# Shaping a minibinder against an archaeal protein

Our target is an archaeal protein annotated as containing a carboxypeptidase regulatory-like domain, and we may be looking at just one domain of it.

The target sequence: MIIIPILEGRVTDENRVPIPMCPVEVGGRVIMTDNEGKFSIELPKGKYSLKIKHPAYWEVSRKIDLNSDFYTHIILRKIE

Our starting binder, a helical protein of 91 residues: PSLREVLDLMMRIADYLSVLRRSPKYKDQVRELTRVFDRLAGVAQRLAEAAAGKAKSPISKKQKEEDERIVEKVVSILEEYASKVEEVKNQ

Backbone model:
């Protein structure tokens, strides 16, 4: 049986306020944060670039080496 | 429209915004792109709720037609603004 790791995370602003409905690109797929700023996706083991692009915030790009279930908290900085 | 298509369009809008906001010349275009991003976020939420079985009723035919018009407008805007994006990148 092959175990497929789960990449989970949360997207907030600098005050840790959740950012809902935020597109997250990883592994050639785009998913969306929920009302609590959370996202979850199953991906094969591997190395990925996680990208978050939202009009109100500076872009974030983060490399993830996904070997087992992984959690990340991503803080977006508001464009002033 | 499918959820995947709507999310892809939102990412393309965000790409255009990251470039066009560098130039005050395109302030109106930045404002319009921001507006249509928000409209697409509403479409995405509606589609995601329907797919998860959380919607209280099916999406109406009228709402589906409106959502299709929003997507078509966004596609047209992305096509129109493509040259402006390339112009700013080359500065």
């Amino acid at each position: 049986m092959i175990i497929i790791p789960i990449l989970e995370g949360r997207v907030t602003d600098e005050n840790r306020v959740p950012i809902p409905m935020c597109p997250v690109e990883v592994g050639g797929r785009v998913i969306m944060t929920d009302n609590e700023g959370k996202f979850s996706i199953e991906l094969p083991k591997g190395k990925y670039s996680l990208k978050i692009k939202h009009p109100a915030y500076w872009e974030v790009s983060r490399k993830i080496d996904l070997n087992s279930d992984f959690y990340t908290h991503i803080i977006l900085r508001k464009i002033e | 429209p499918s959820l995947r298509e709507v999310l892809d369009l939102m990412m393309r809008i965000a790409d255009y915004l990251s470039v066009l906001r560098r130039s005050p010349k395109y302030k109106d275009q930045v404002r319009e792109l921001t507006r249509v991003f928000d409209r697409l976020a509403g479409v995405a939420q509606r589609l995601a709720e329907a797919a998860a079985g959380k919607a209280k009723s099916p999406i109406s035919k009228k709402q589906k037609e409106e959502d299709e018009r929003i997507v078509e407008k966004v596609v047209s805007i992305l096509e129109e603004y493509a040259s402006k994006v390339e112009e700013v990148k080359n500065q």

The site spans strands and loops. The target's strands offer nonpolar M21, P23, V30, I31 and M32, with charged E25 and K51. Its loops supply K53, H54, P55, E59 and I79. The binder faces this surface with its first two helices.

Every complex we discuss is a model, and every outcome is a prediction drawn from it, with nothing measured. Each trial makes one or two replacements in the best binder so far, which we call the template, and is compared with it.

## Trial 1: F37→H

We begin with F37→H, and predicted binding is weaker. In helix 2, the binder's F37 rests against the target's P23, H54 and P55. With histidine, the model cannot place the binder reliably. A smaller, more polar ring probably suits those prolines less well. We keep the starting design.

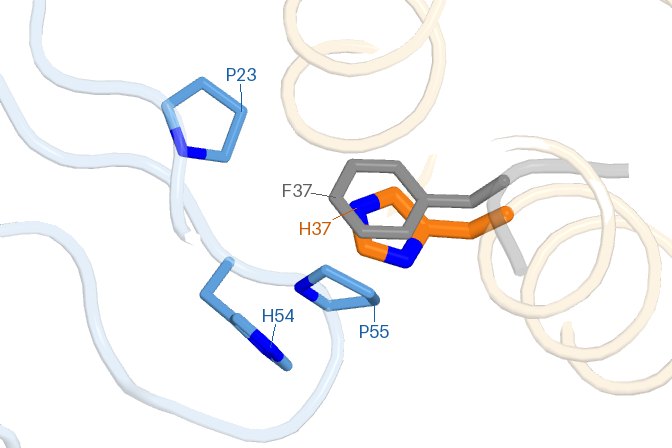
F37→H beside target P23, H54 and P55, with the old side chain gray, the new one orange and target residues blue. In every panel, a dashed line is a polar contact in that particular model; the discussion ignores those that don't recur across predictions.

## Trial 2: R21→M and Q45→Y

Together, R21→M and Q45→Y come out behind in the prediction. The binder's R21, in helix 1, hydrogen-bonds to the backbone of target P55 and leans on target I79. Its Q45, in helix 2, touches target M21. Methionine cannot supply arginine's hydrogen bond, but the new complex is uncertain and either replacement could be responsible.

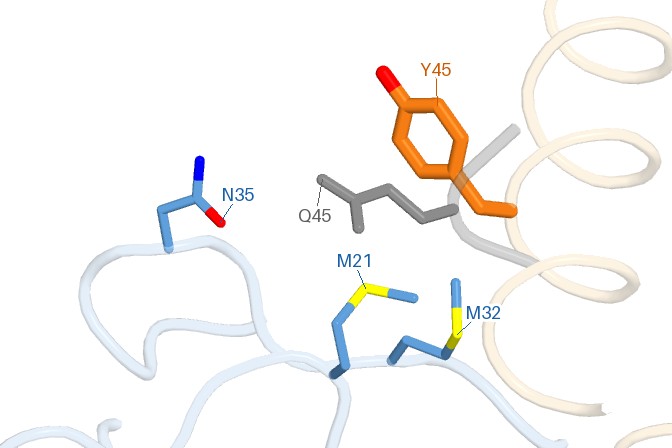
Q45→Y with target M21, M32 and N35.

## Trial 3: K73→R

K73→R is predicted to be neutral. This helix 3 position makes no consistent contact with the target as either residue, and the charge is conserved. The template stays.

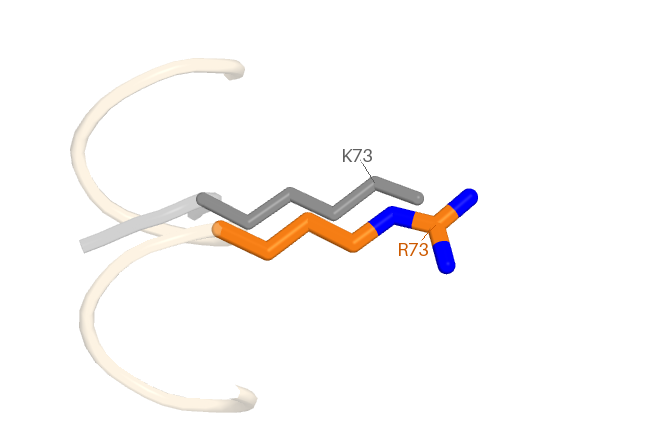
K73→R, with no target residue near enough to draw.

## Trial 4: R21→S and Q45→S

With R21→S and Q45→S, the design scores below the template. Serine is probably too short to reach target P55 and I79 from the first position, or target M21 from the second. The model offers no dependable arrangement in which to check that.

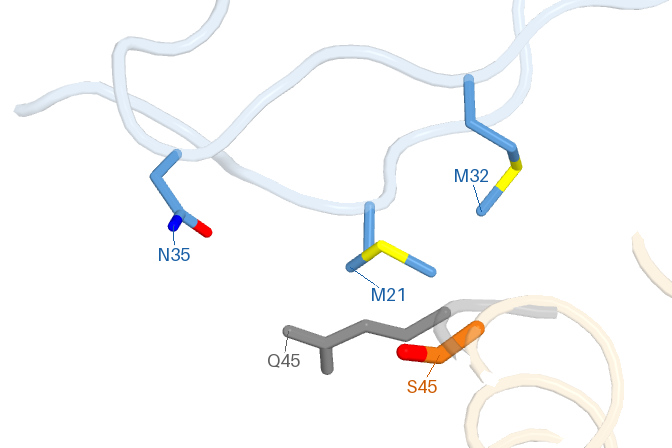
Q45→S near target M21, M32 and N35.

## Trial 5: R21→L

On its own, R21→L is predicted to be deleterious. The binder's placement becomes uncertain, and here we can attribute the loss to one position. Leucine is nonpolar, but it lacks arginine's reach and cannot donate a side-chain hydrogen bond to the backbone of target P55. Either shortcoming could matter.

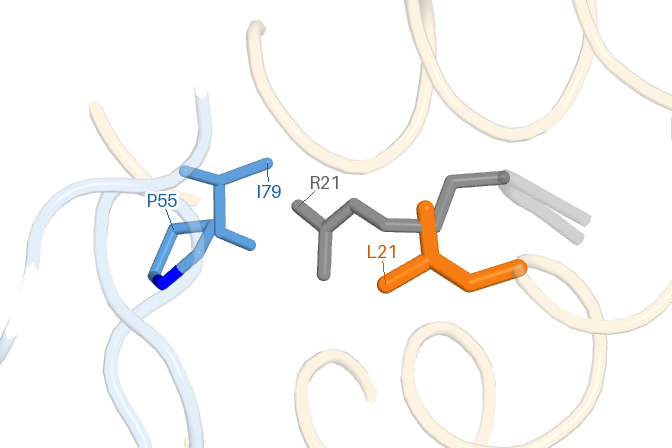
R21→L alongside target P55 and I79.

## Trial 6: R21→Q and Q45→M

Predicted binding is weaker with R21→Q and Q45→M. Again, no trustworthy complex emerges. Glutamine can donate hydrogen bonds, so a polar tip alone may not replace arginine's length and charge near target P55. The accompanying methionine keeps that conclusion tentative.

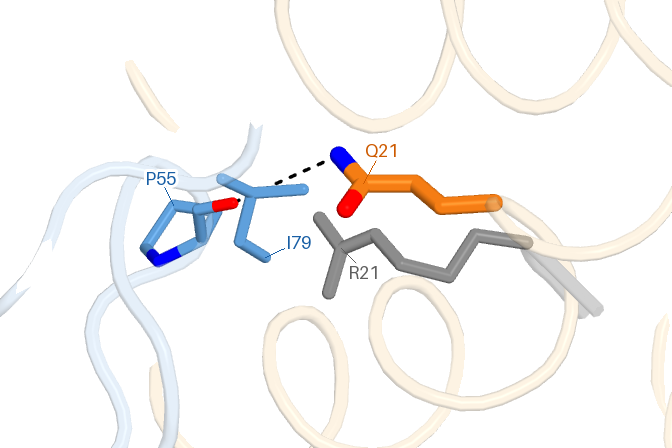
R21→Q next to target P55 and I79.

## Trial 7: R4→H and M10→S

The pair R4→H and M10→S falls behind in the prediction. In the template's helix 1, R4 hydrogen-bonds to the backbone of target G28, while M10 covers target P23. Both replacements shorten the side chain, and serine also gives up nonpolar surface. With the binding geometry unresolved, we cannot say which matters more.

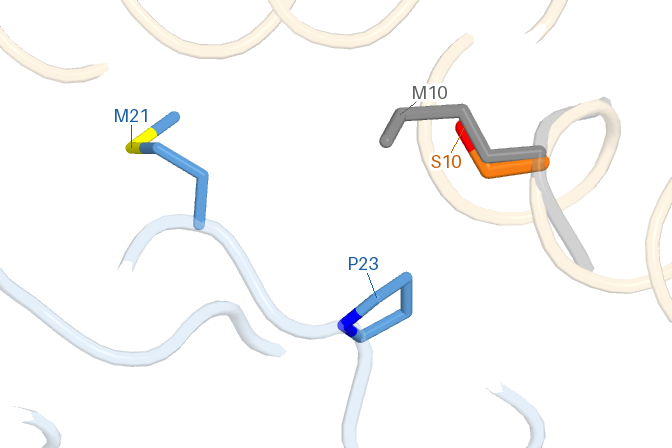
M10→S with target M21 and P23.

## Trial 8: R21→M and F37→Y

Combining R21→M with F37→Y is predicted to be deleterious. Tyrosine keeps a ring for target P23, H54 and P55, but adds a hydroxyl, and the model fails to settle on a complex. Losing the binder's R21 could explain this by itself, so we learn little about tyrosine.

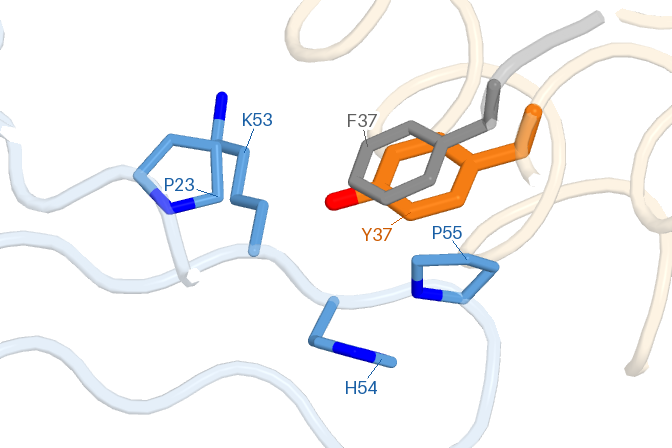
F37→Y amid target P23, K53, H54 and P55.

## Trial 9: Q29→E and Q45→R

Q29→E with Q45→R scores level with the template. Binder position 29, in helix 2, has no lasting target contact before or after. The new R45 keeps the contact with target M21 and adds a hydrogen bond to target N35, yet that brings the pair no evident gain. Neither replacement is kept.

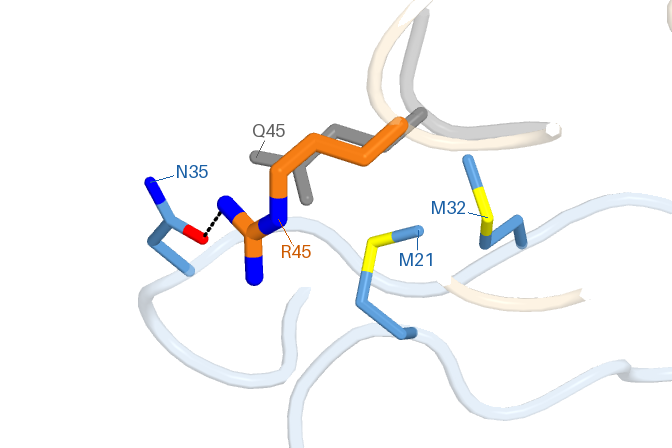
Q45→R beside target M21, M32 and N35.

## Trial 10: D15→G and A48→P

For D15→G and A48→P, predicted binding is about unchanged. The binder's D15 forms a salt bridge with target K53, while its A48 only grazes target M32. Glycine removes the charge and proline tends to disrupt helices, so the contacts do not explain this tie. The new complex is also uncertain, and we stay with the starting design.

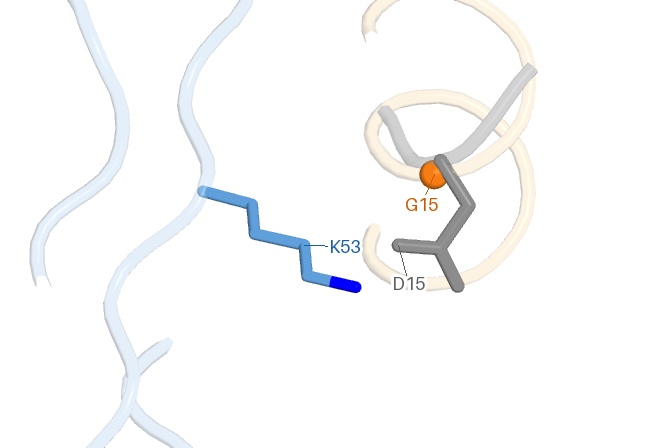
D15→G opposite target K53.

## Trial 11: R4→Q and Q45→K

With R4→Q and Q45→K, predicted binding is much stronger. The binder's Q4 hydrogen-bonds to the backbone of target V30, where arginine engaged target G28. Its K45 still lies against target M21, and its M11 gains contact with target V24. The shorter glutamine may seat helix 1 better along the strand, while lysine's hydrocarbon stem suits a methionine neighbour. We cannot divide the credit, and both enter the new template.

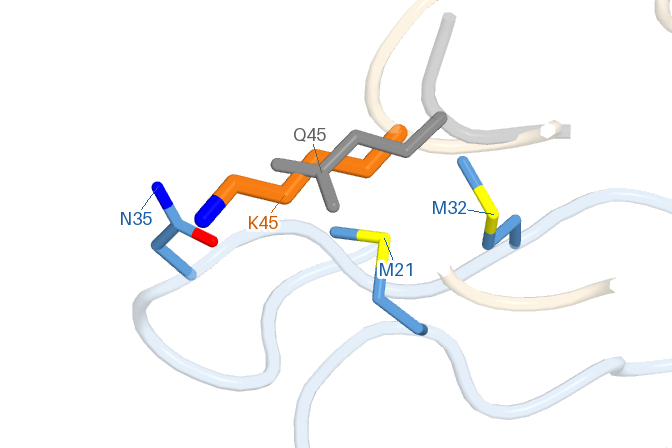
Q45→K with target M21, M32 and N35.

## Trial 12: A14→G

A14→G comes out far ahead in the prediction. Alanine in helix 1 presses against target K53, whereas glycine scarcely meets it. The binder's M11 trades target P23 and V24 for target K51, and its D15 loses nonpolar contact with target K53.

Why would removing a methyl group help, when glycine usually destabilizes a helix? One inference is that space is tight here, and the helix settles better without it. G14 joins the template.

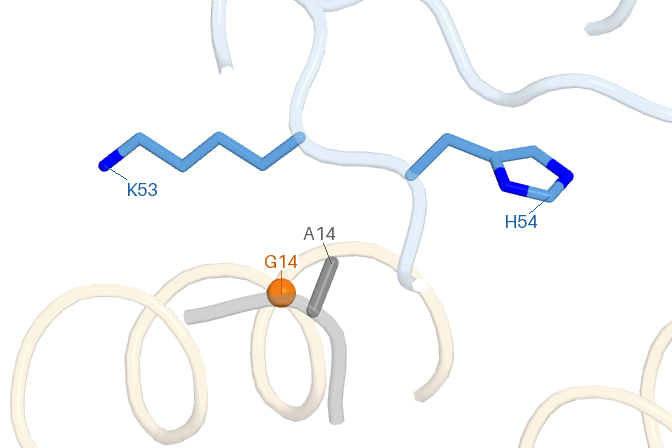
A14→G facing target K53 and H54.

## Trial 13: G14→S and S18→E

G14→S with S18→E scores far below the template. The new S14 contacts target K53 and hydrogen-bonds to its backbone. One turn along, the binder's S18 only brushed target K53 and E59, and glutamate now puts a negative charge near that same E59. Binder M11 shifts from target K51 to P23, and binder T34 loses target P55. Crowding at position 14, charge repulsion, or both could outweigh the added hydrogen bond. We keep G14 and S18.

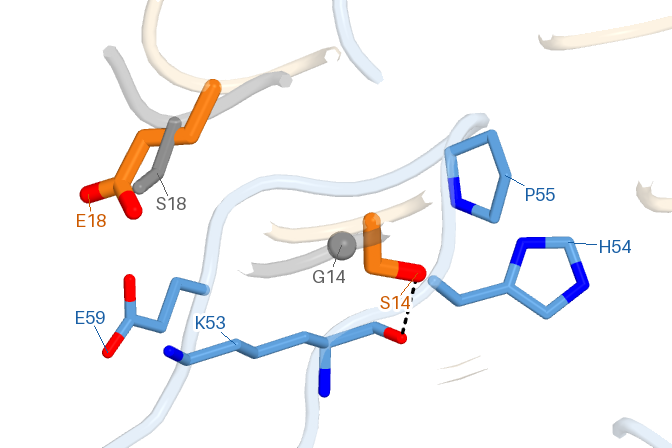
G14→S and S18→E with target K53, H54, P55 and E59.

## Trial 14: F37→W and A44→Y

Predicted binding is weaker with F37→W and A44→Y. Tryptophan keeps phenylalanine's partners, target P23, H54 and P55. Tyrosine reaches target M21 as well as the M32 that alanine touched. Meanwhile, binder M10 gains target M32, binder M11 exchanges target K51 and K53 for P23, and binder Q4 loses its hydrogen bond. Enlarging both helix 2 residues may displace helix 1. The template stands.

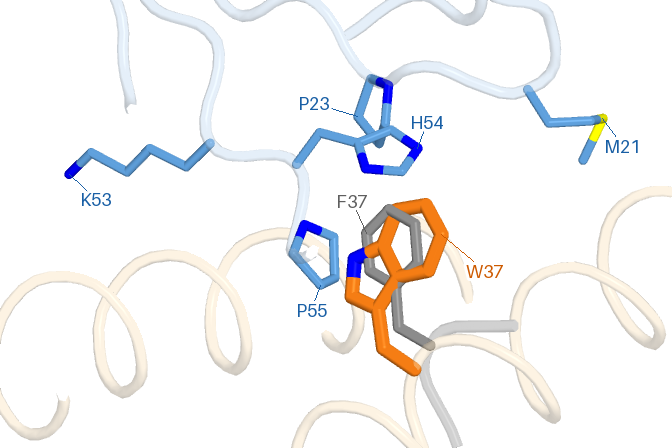
F37→W among target M21, P23, K53, H54 and P55.

## Trial 15: L17→A and F37→W

L17→A with F37→W is predicted to be beneficial. The binder's A17 still touches target P55, as leucine did, and its W37 adds target C22 to the ring's earlier partners. Binder S18 gains a hydrogen bond to target E59, binder M11 moves from target K51 to P23, and binder A44 loses target M32.

The same tryptophan has now fared differently with different companions. Trimming position 17 may make room for it around target P55, although neither replacement is tested alone. Both are carried forward.

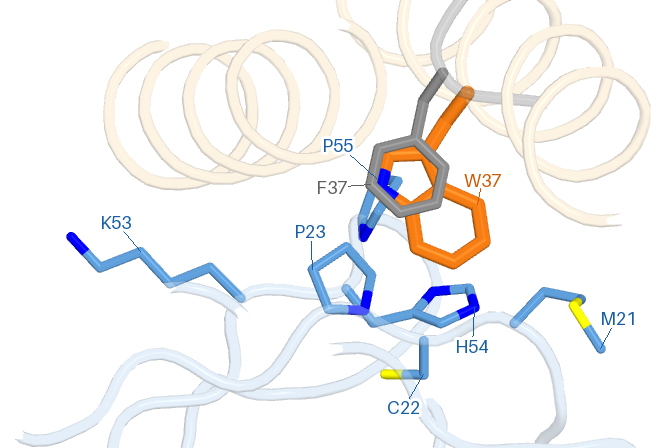
F37→W with target M21, C22, P23, K53, H54 and P55.

## Trial 16: S18→E

Alone, S18→E is predicted to be neutral. Serine's hydrogen bond to target E59 gives way to a salt bridge with target K53 and a like-charge contact with E59. Binder R21 also pairs with target E59, and binder W37 hydrogen-bonds to target H54. Gains and costs may cancel, and S18 stays. This points toward G14→S as the larger problem in trial 13, though the template has since changed.

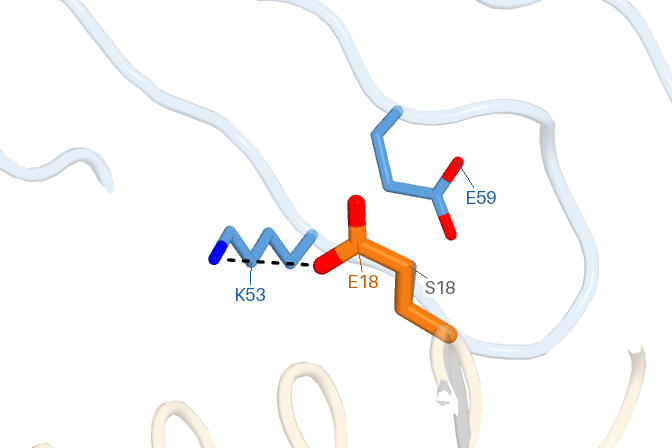
S18→E beside target K53 and E59.

## Trial 17: L7→Y and T34→M

The design with L7→Y and T34→M comes out behind in the prediction. In helix 1, L7 fits against target V30, I31 and M32, and tyrosine loses I31. In helix 2, methionine extends threonine's contact with target P55 to A56. Binder M10 slides from target P23 to M32, while binder D15 lies closer against target K53. Branched leucine may fit the strand better than a flat ring, but either replacement could be at fault. Neither is kept.

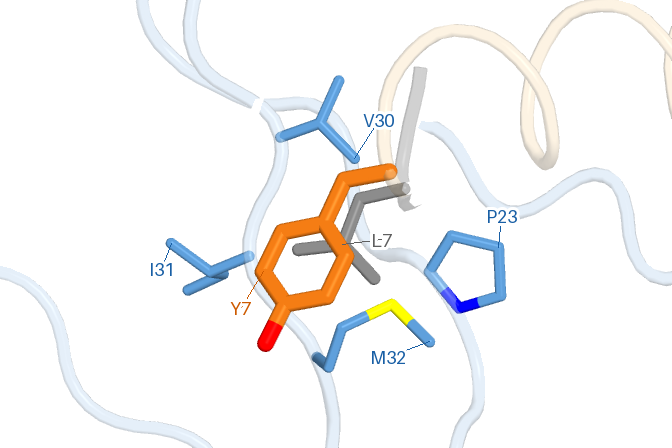
L7→Y against target P23, V30, I31 and M32.

## Trial 18: Q4→Y and S18→G

Q4→Y and S18→G leave predicted binding about the same. The binder loses its hydrogen bonds to the backbone of target V30 and to target E59, and neither new residue finds a stable partner. Binder T34 also lets go of target P55. These bonds appear dispensable here, so Q4's hydrogen bond may not be the explanation for trial 11. The template is unchanged.

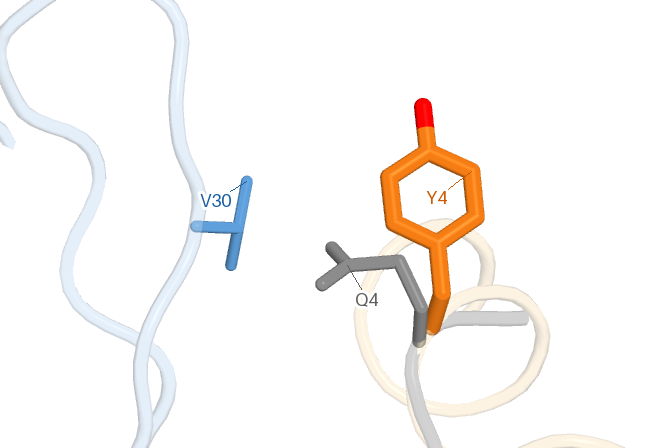
Q4→Y near target V30.

## Trial 19: D8→Q

D8→Q scores on a par with the template. Either residue at this helix 1 position only skims target V30, so the charge probably matters little there. We retain D8.

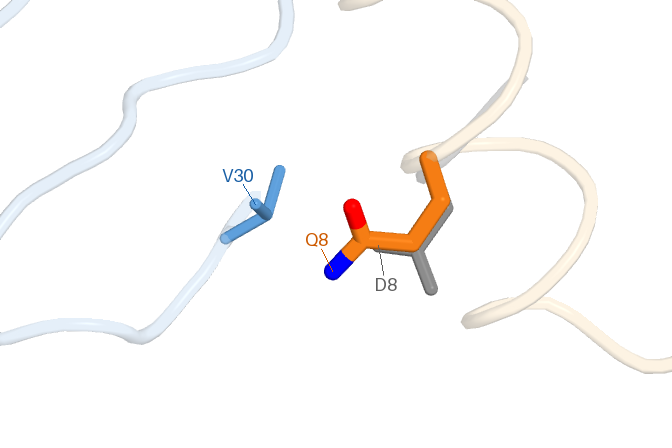
D8→Q next to target V30.

## What this target wants from a binder

The best design comes from trial 15 and carries R4→Q, A14→G, L17→A, F37→W and Q45→K. Its predicted binding is much stronger than the starting design's, and its interface is modelled with confidence.

The final sequence: PSLQEVLDLMMRIGDYASVLRRSPKYKDQVRELTRVWDRLAGVAKRLAEAAAGKAKSPISKKQKEEDERIVEKVVSILEEYASKVEEVKNQ

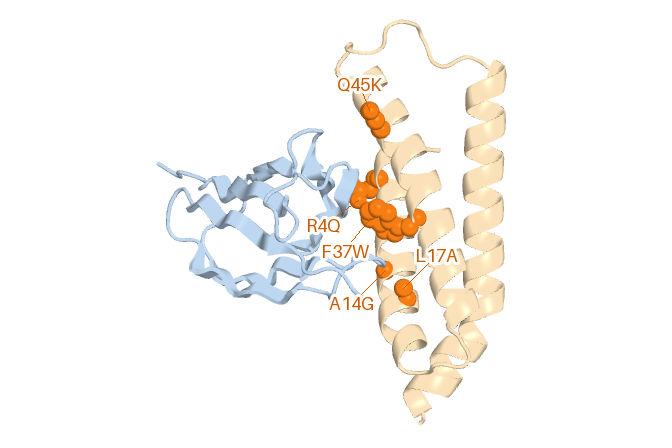
The whole final complex, with the target pale blue, the binder pale orange and side chains that differ from the start as orange spheres.

The predictions favor nonpolar cover for the target's strands and prolines. Binder L7 lies across target V30, I31 and M32, while binder M10 and M11 meet target P23. Binder position 37 needs a large, mostly nonpolar ring between target P23 and P55, with tryptophan favored in company with A17. Beside target K53, the clearest preference is for glycine at binder position 14.

Among polar residues, the predictions favor keeping binder R21, which reaches the backbone of target P55 and the side chain of I79. They favor binder Q4 and K45 as a pair, with the lysine against target M21. Binder D15 and S18 complement target K53 and E59, though neither is shown to be essential.

They argue against histidine at binder position 37, giving up R21, or adding bulk at position 14. More tentatively, they discourage tyrosine at binder positions 7 and 44. Across this site, the models seem to reward a close fit more than an extra hydrogen bond.